Student: The target is thioredoxin domain-containing protein 17 from Pancrustacea, or possibly one domain of it: MAQKFEVSGLDEYKEKLESLSSSGKTIIAMFSGGKDPATGQSWCPDCVVAQPVVDKAVSQASEDFIYVYCSVGGRDFWKDKNCVFRTDPSLKLKSVPTLIKVGTPQRLEEAQCANPKLVEMLFED

The starting design is a 72-residue minibinder: QPFWEKIGLKTEAAYPRFLRHAAKLGPIALKKIIETLREYKSGKISAKGTIEEIIPLISYYLEMLPRFIKSN

The two are predicted to dock like this:
Amino acid sequence: MAQKFEVSGLDEYKEKLESLSSSGKTIIAMFSGGKDPATGQSWCPDCVVAQPVVDKAVSQASEDFIYVYCSVGGRDFWKDKNCVFRTDPSLKLKSVPTLIKVGTPQRLEEAQCANPKLVEMLFED
Amino acid sequence: QPFWEKIGLKTEAAYPRFLRHAAKLGPIALKKIIETLREYKSGKISAKGTIEEIIPLISYYLEMLPRFIKSN
């Protein structure tokens, strides 16, 4: 089972990546809409649909992988065209959910994140 | 002949980023296709279901290829 971390916002994400840089492990990061305080679920319906698929793949992944869940914040924050997650040169997110194999060009976006075989491929070496 | 020469690339040095990433992702995608075909052969999924699972695997691999050859 992959080791799991949860962070919120770009600064925490970058700090977590830096702390993991010497692990020698492959980092898979999920970017998801933040939780709505009223419901306890992500404001992003596609993220809610994808989460069980991603959770299953994480539970079956080898210990050679690290999983980082990153909230992109509230809906209004994310919808701003100048949102830091959209402009950051290493991310340039277009949508949520997005899964990234950190340090590689490999990523999954939107409905791809709910496809079990595509998600499983991300956790393969 | 290395696999990459068979697909039209001239030298390994011309596309180091492409070679590294494509060499990793290609076998992984093939492994998933083979697993899907085994599921079909064992009766776990229908012929239609097999096609529906394989198309996204191939499409994703092809989508990622341009990202592997991007230069900077």

Where do they meet?

Tutor: Binder helices 2 and 3 lie against the target's C-terminal region, so every residue we number above 100 is the target's. The site includes a loop with P105 and Q106, a strand with R107 and L108, and a helix with K117, L118, E120 and M121, followed by acidic E124 and D125. None of these binders has been made or assayed; structures and binding effects alike are predictions.

Student: Take the start as the parent sequence. On helix 2, I28 rests against M121 and E124, and E39 forms a salt bridge with K117. What do I28N and E39W do?

Tutor: Predicted affinity falls sharply, and no reliable binding arrangement emerges. Polar asparagine probably covers M121 poorly, and tryptophan cannot replace the charge pair, but the effects aren't separable. When a variant loses, the parent sequence stays unchanged.

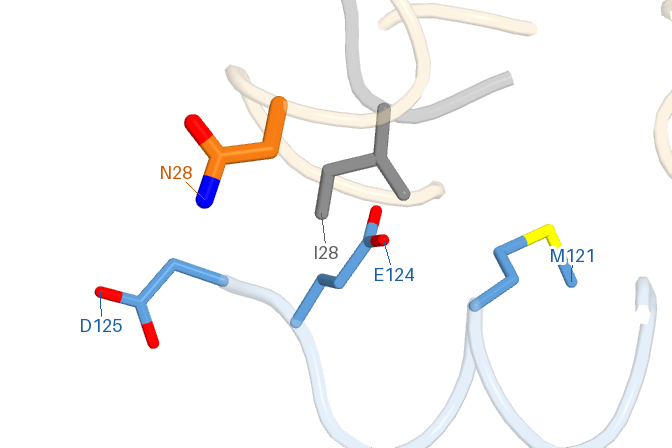
I28N beside target M121, E124 and D125, with the old side chain gray, the new one orange and target residues blue. In every panel, a dashed line is a polar contact in that particular model; the text follows the consensus of the predictions, so the two can differ.

Student: How about Q1N, I45M and F68W? The loop residues Q1 and I45 make no lasting target contact, while F68 on helix 3 lies against P105.

Tutor: The set is predicted to be damaging, and the binder's placement is uncertain. The larger ring may fit P105 less well, though the loop swaps could also contribute.

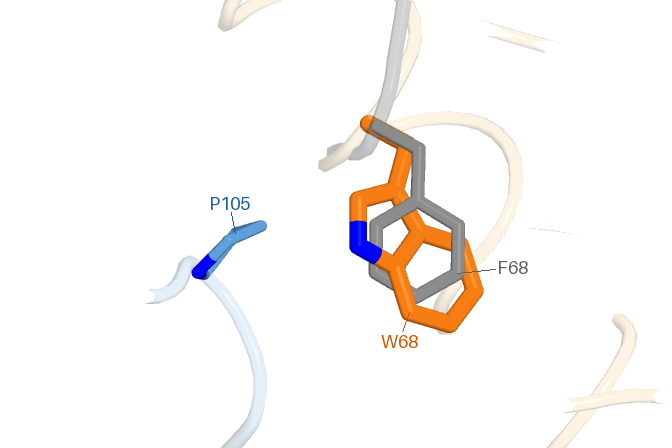
F68W next to target P105.

Student: K32 on helix 2 lies along E120 and M121 and pairs with the charges of E120 and E124. E63 on helix 3 hydrogen-bonds to Q112. What happens with K32N and E63H?

Tutor: This variant scores far below the parent sequence, with no dependable pose. Asparagine is short and neutral, so losing the lysine's salt bridges is a likely cost. Histidine's share is unknown.

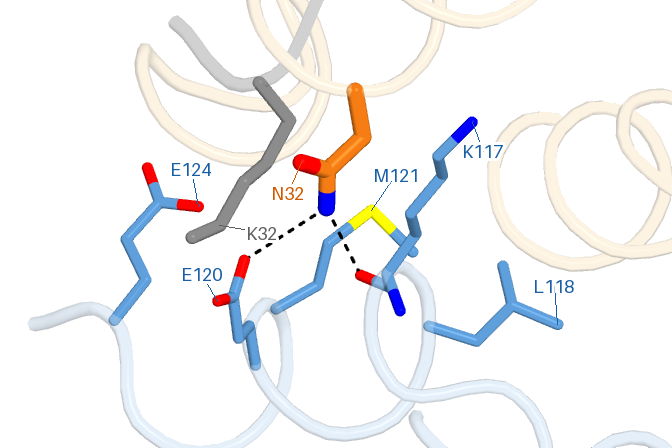
K32N with target K117, E120, M121 and E124.

Student: And H21F with A47L? H21 on helix 2 touches T104 and P105; A47 on helix 3 has no steady target partner.

Tutor: Predicted affinity rises greatly, and both swaps enter the parent sequence. F21 sits against P105 and Q106, while L47 stays off the interface. A nonpolar aromatic ring suits proline's exposed ring, making F21 the likelier cause, though no variant isolates it.

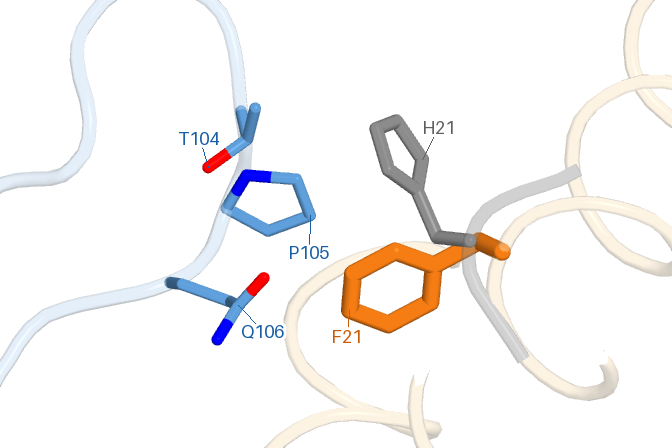
H21F alongside target T104, P105 and Q106.

Student: Consider I28V, E53W and F68L. I28 covers M121 and E124, E53 on helix 3 pairs with K117, and F68 meets P105.

Tutor: Together they are predicted to be severely damaging, and the model cannot settle on a complex. Valine and leucine remain nonpolar but offer less surface, while tryptophan replaces a complementary charge with bulk. Any of these could matter.

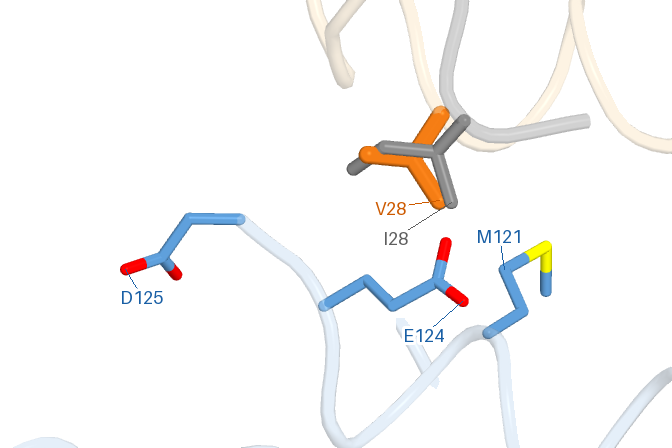
I28V near target M121, E124 and D125.

Student: On helix 3, P56 only grazes N115 and L118. R67 leans on P105 and R107, despite sharing R107's positive charge. What comes of P56A and R67E?

Tutor: Predicted affinity falls a long way. A56 still only grazes its neighbors, and E67 keeps just a faint touch on P105. Binder L25 gains M121, and E53 gains a hydrogen bond to N115 and packing on K117. However, F21 loses P105 and Q106, and T36 loses its hydrogen bond to K117. Arginine's packing may be worth more than relieving the repulsion, although P56A could share the blame.

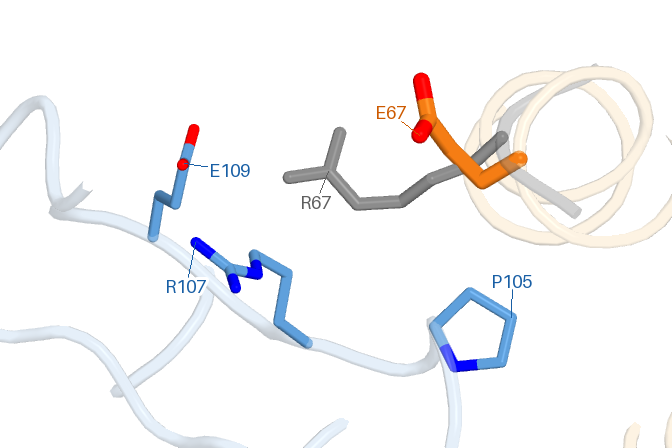
R67E with target P105, R107 and E109.

Student: What about T36Q, Y60E and R67L? T36 on helix 2 bonds to K117, and R67 contacts P105 and R107. Y60 on helix 3 hydrogen-bonds to R107's backbone and nestles against L108, L118 and M121.

Tutor: That variant scores far below the parent sequence and has no trustworthy pose. Putting a charged glutamate on a nonpolar patch is plausibly expensive, and the other swaps alter contacts too.

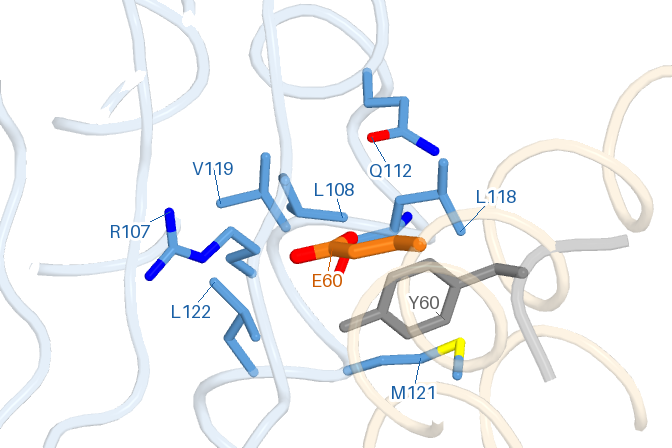
Y60E, overlaid on the parent's pose, among target R107, L108, L118 and M121.

Student: T36D and E63Q change the hydrogen-bond partners of K117 and Q112, respectively. How do they fare?

Tutor: Predicted affinity falls steeply, leaving the binding geometry unresolved. The contacts don't explain this well, since aspartate could pair with lysine and glutamine can still hydrogen-bond. Aspartate's low preference for helices is one possibility.

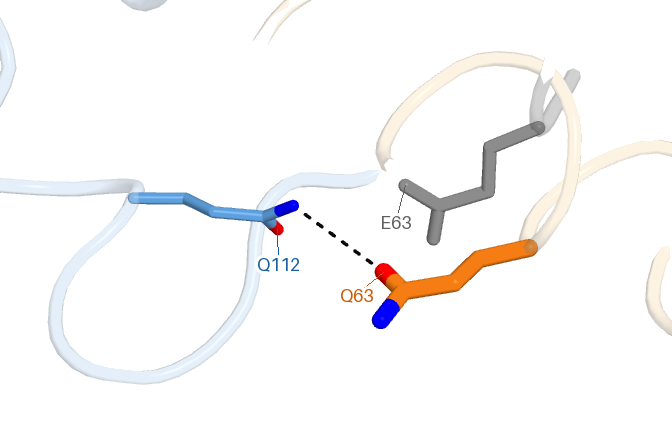
E63Q beside target Q112.

Student: Suppose the swaps are A22K, K41R and P56I. A22 and K41 on helix 2 lack steady target contacts, and P56 brushes N115 and L118.

Tutor: They are predicted to be advantageous, and all three carry forward. I56 packs against L118, while K22 and R41 stay out of contact. E53 trades its salt bridge with K117 for packing there and a hydrogen bond to N115, and T36 loses its bond to K117. Isoleucine probably adds nonpolar contact, and removing proline may steady helix 3, but the gain belongs to the set.

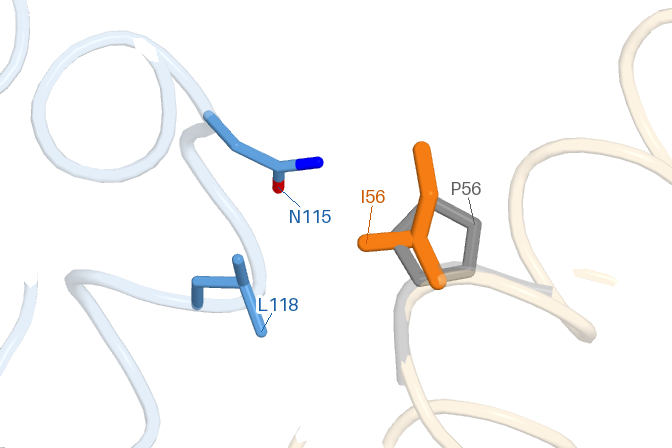
P56I next to target N115 and L118.

Student: What follows from A29V, Y60D and F68Y? A29 on helix 2 just reaches M121, Y60 spans L108, L118, M121 and R107's backbone, and F68 rests on P105.

Tutor: The variant scores far below the updated parent sequence, without a credible placement. Like glutamate, aspartate brings charge to the nonpolar patch, and it is probably too short for the backbone bond. The other swaps can't be judged separately.

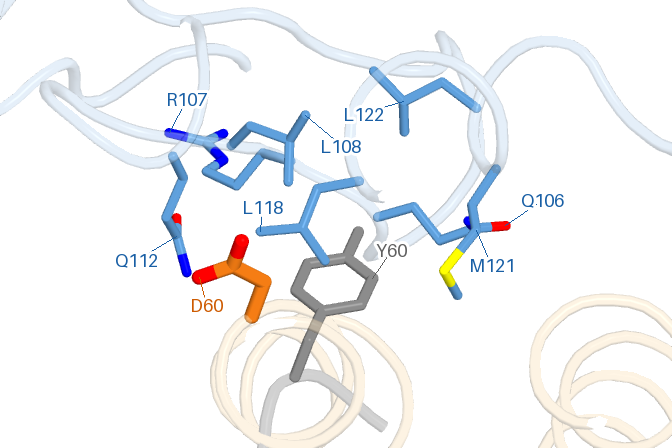
Y60D, superimposed on the parent's pose, with target R107, L108, L118 and M121.

Student: Helix 2 has salt bridges from K31 to E124 and from E39 to K117. What do K31N and E39Y give?

Tutor: A large fall in predicted affinity, and no well-defined complex. Both replacements are neutral, which suggests that the ability to hydrogen-bond is no substitute for these charge pairs.

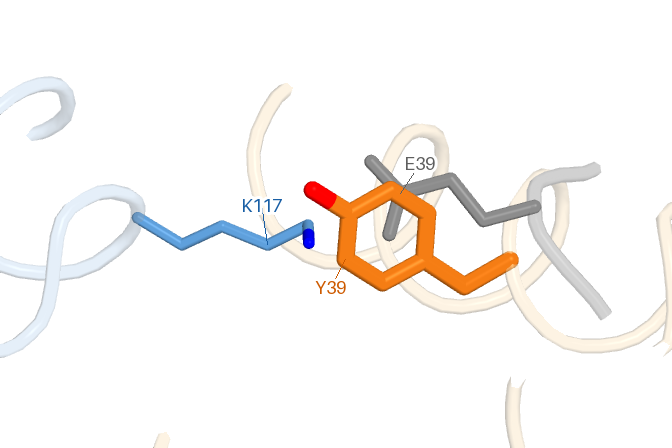
E39Y near target K117, with the variant placed on the parent's pose.

Student: And K32L, E35R and T36M, all on helix 2? K32 now touches K117 as well as M121 and bridges to E120 and E124. E35 sits near like-charged E120, and T36 skims K117.

Tutor: The combination is predicted to be highly damaging, and its contacts can't be read reliably. Arginine might attract E120, but any such benefit seems outweighed, perhaps because leucine cannot form K32's salt bridges.

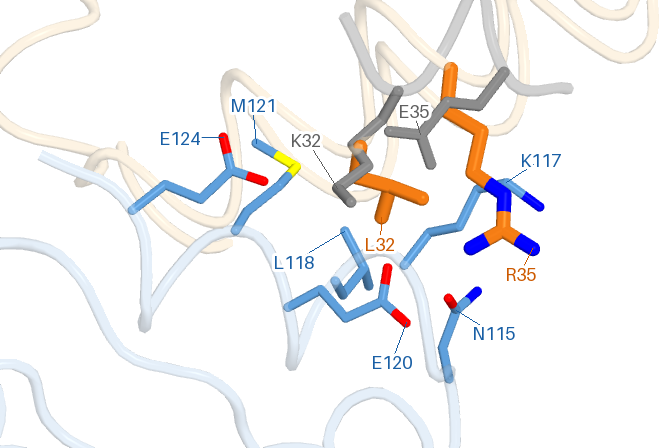
K32L and E35R, overlaid on the parent's pose, with target K117, E120, M121 and E124.

Student: How do K32E, E39D and E53T compare? K32 pairs with E120 and E124, E39 pairs with K117, and E53 contacts N115 and K117.

Tutor: They score far below the parent sequence, with the pose in doubt. Glutamate at 32 would face acidic target residues and probably repel them. The shorter side chains at 39 and 53 may also miss their partners.

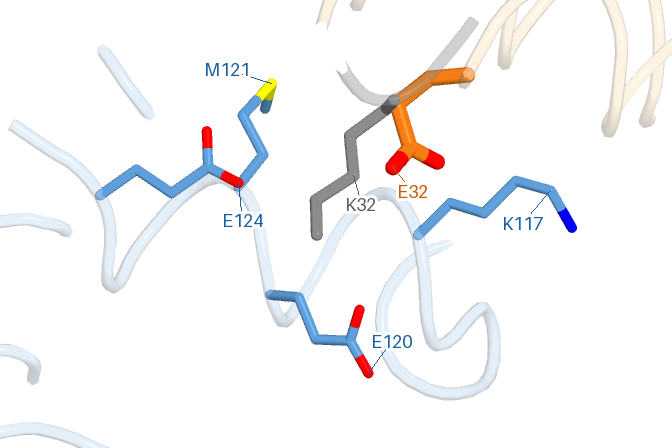
K32E among target K117, E120, M121 and E124.

Student: Take I28W, K31I and K32N. I28 lies on M121 and E124, K31 bridges to E124, and K32 bridges to both E120 and E124.

Tutor: Predicted affinity falls heavily, and no convincing arrangement appears. Removing both lysines likely leaves those glutamates without partners, and tryptophan may crowd M121.

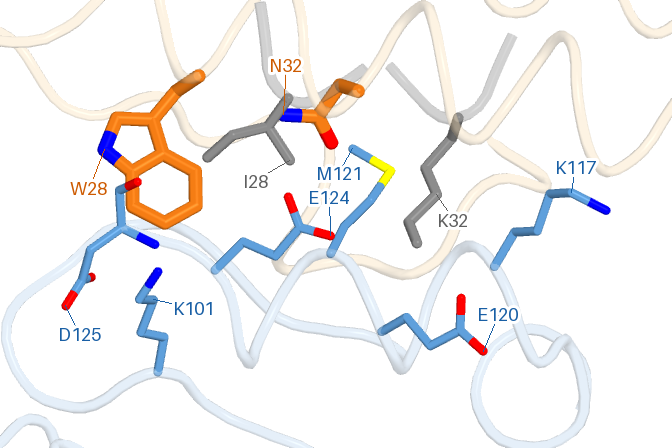
I28W and K32N, set onto the parent's pose, near target E120, M121 and E124.

Student: What about Y60W and F68Q? Y60 bonds to R107's backbone over L108, L118 and M121, and F68 covers P105.

Tutor: The pair is predicted to be strongly damaging, with no secure placement. Tryptophan is aromatic but bigger and lacks tyrosine's hydroxyl, while glutamine removes the ring beside P105. Either or both could be responsible.

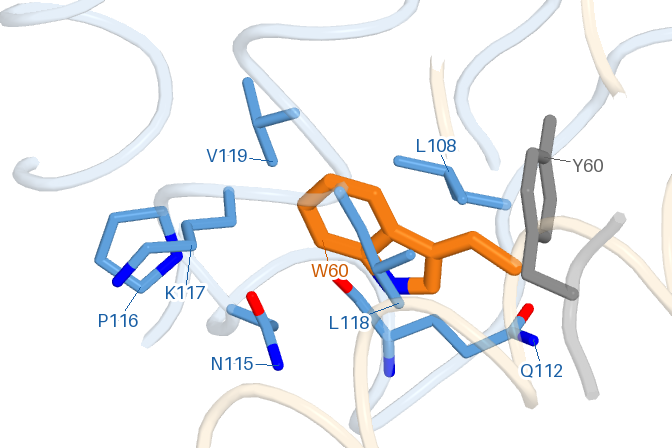
Y60W, superimposed on the parent's pose, with target L108, Q112 and L118.

Student: On helix 3, L57 touches K117, E63 bonds to Q112, and F68 touches P105. What is the effect of L57W, E63Q and F68S?

Tutor: The variant scores far below the parent sequence, and the binder shifts. W57 reaches K117, L118 and M121, and Q63 hydrogen-bonds to Q112 and R107's backbone. S68 has no steady contact, though binder F18 now meets P105. Meanwhile, I28 and K31 lose their hold on E124, and K32 leaves K117. The bulky tryptophan may gain its contacts by displacing helix 2, and losing F68 may add to the cost.

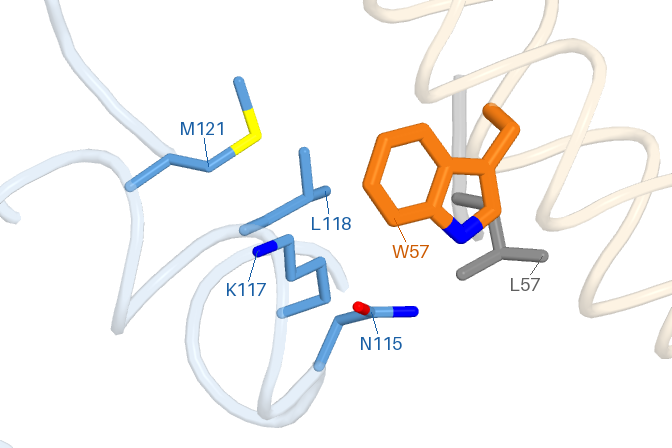
L57W with target N115, K117, L118 and M121, the parent binder laid onto the variant's pose.

Student: P27 and R41 on helix 2 and K44 in the following loop have no steady target contacts. What happens with P27R, R41K and K44E?

Tutor: Predicted affinity rises, and the swaps are kept, returning position 41 to lysine. None of the new residues steadily touches the target, but binder K24 now rests against D125. The contacts offer little explanation. Replacing proline may regularize helix 2, or arginine may favor the acidic target tail from a distance.

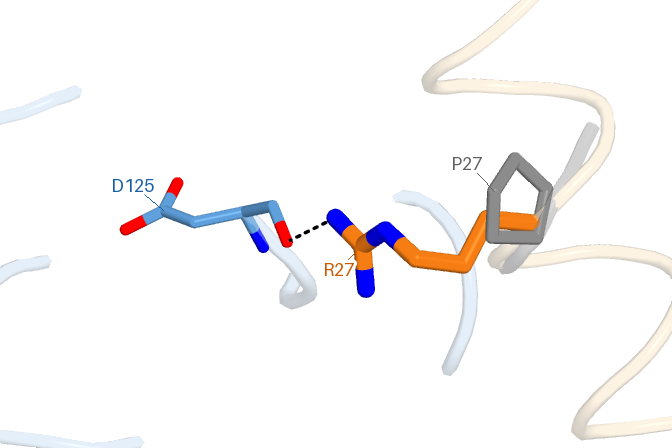
P27R with target D125.

Student: Which design comes out best overall?

Tutor: That variant, which scores far above the start and has a confidently predicted interface. It carries H21F, A22K, P27R, K44E, A47L and P56I: QPFWEKIGLKTEAAYPRFLRFKAKLGRIALKKIIETLREYKSGEISLKGTIEEIIILISYYLEMLPRFIKSN

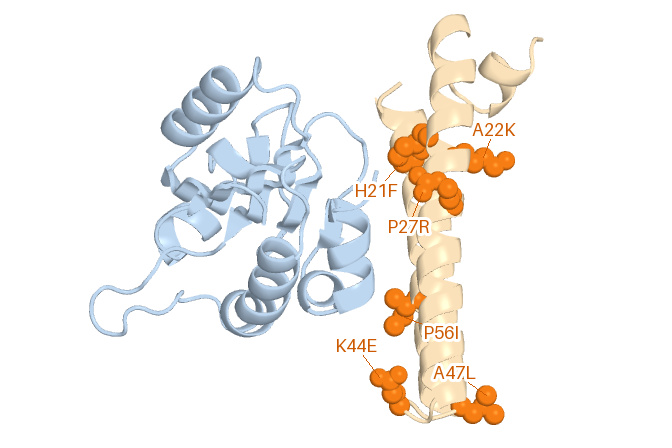
The whole final complex, with the target pale blue, the binder pale orange and side chains that differ from the start as orange spheres.

Student: So what does this target want from a binder?

Tutor: The predictions favor a nonpolar center flanked by matched charges. Tyrosine at 60 covers L108, L118 and M121 while bonding to R107's backbone, supported by medium-sized nonpolar residues at 28, 56 and 57. Around P105 and Q106, they favor phenylalanines at 21 and 68, with the long side chains of M64 and R67. Lysines at 31 and 32 meet the acidic patch of E120 and E124, while glutamates at 39, 53 and 63 reach K117, N115 and Q112.

The predictions argue against acids at 60, removing the charge at 32, and extra bulk at 28 or 57. Replacing helical prolines accompanies two gains but also one large loss, so it is no guarantee. Because every variant combines swaps, these preferences for individual positions remain inferences.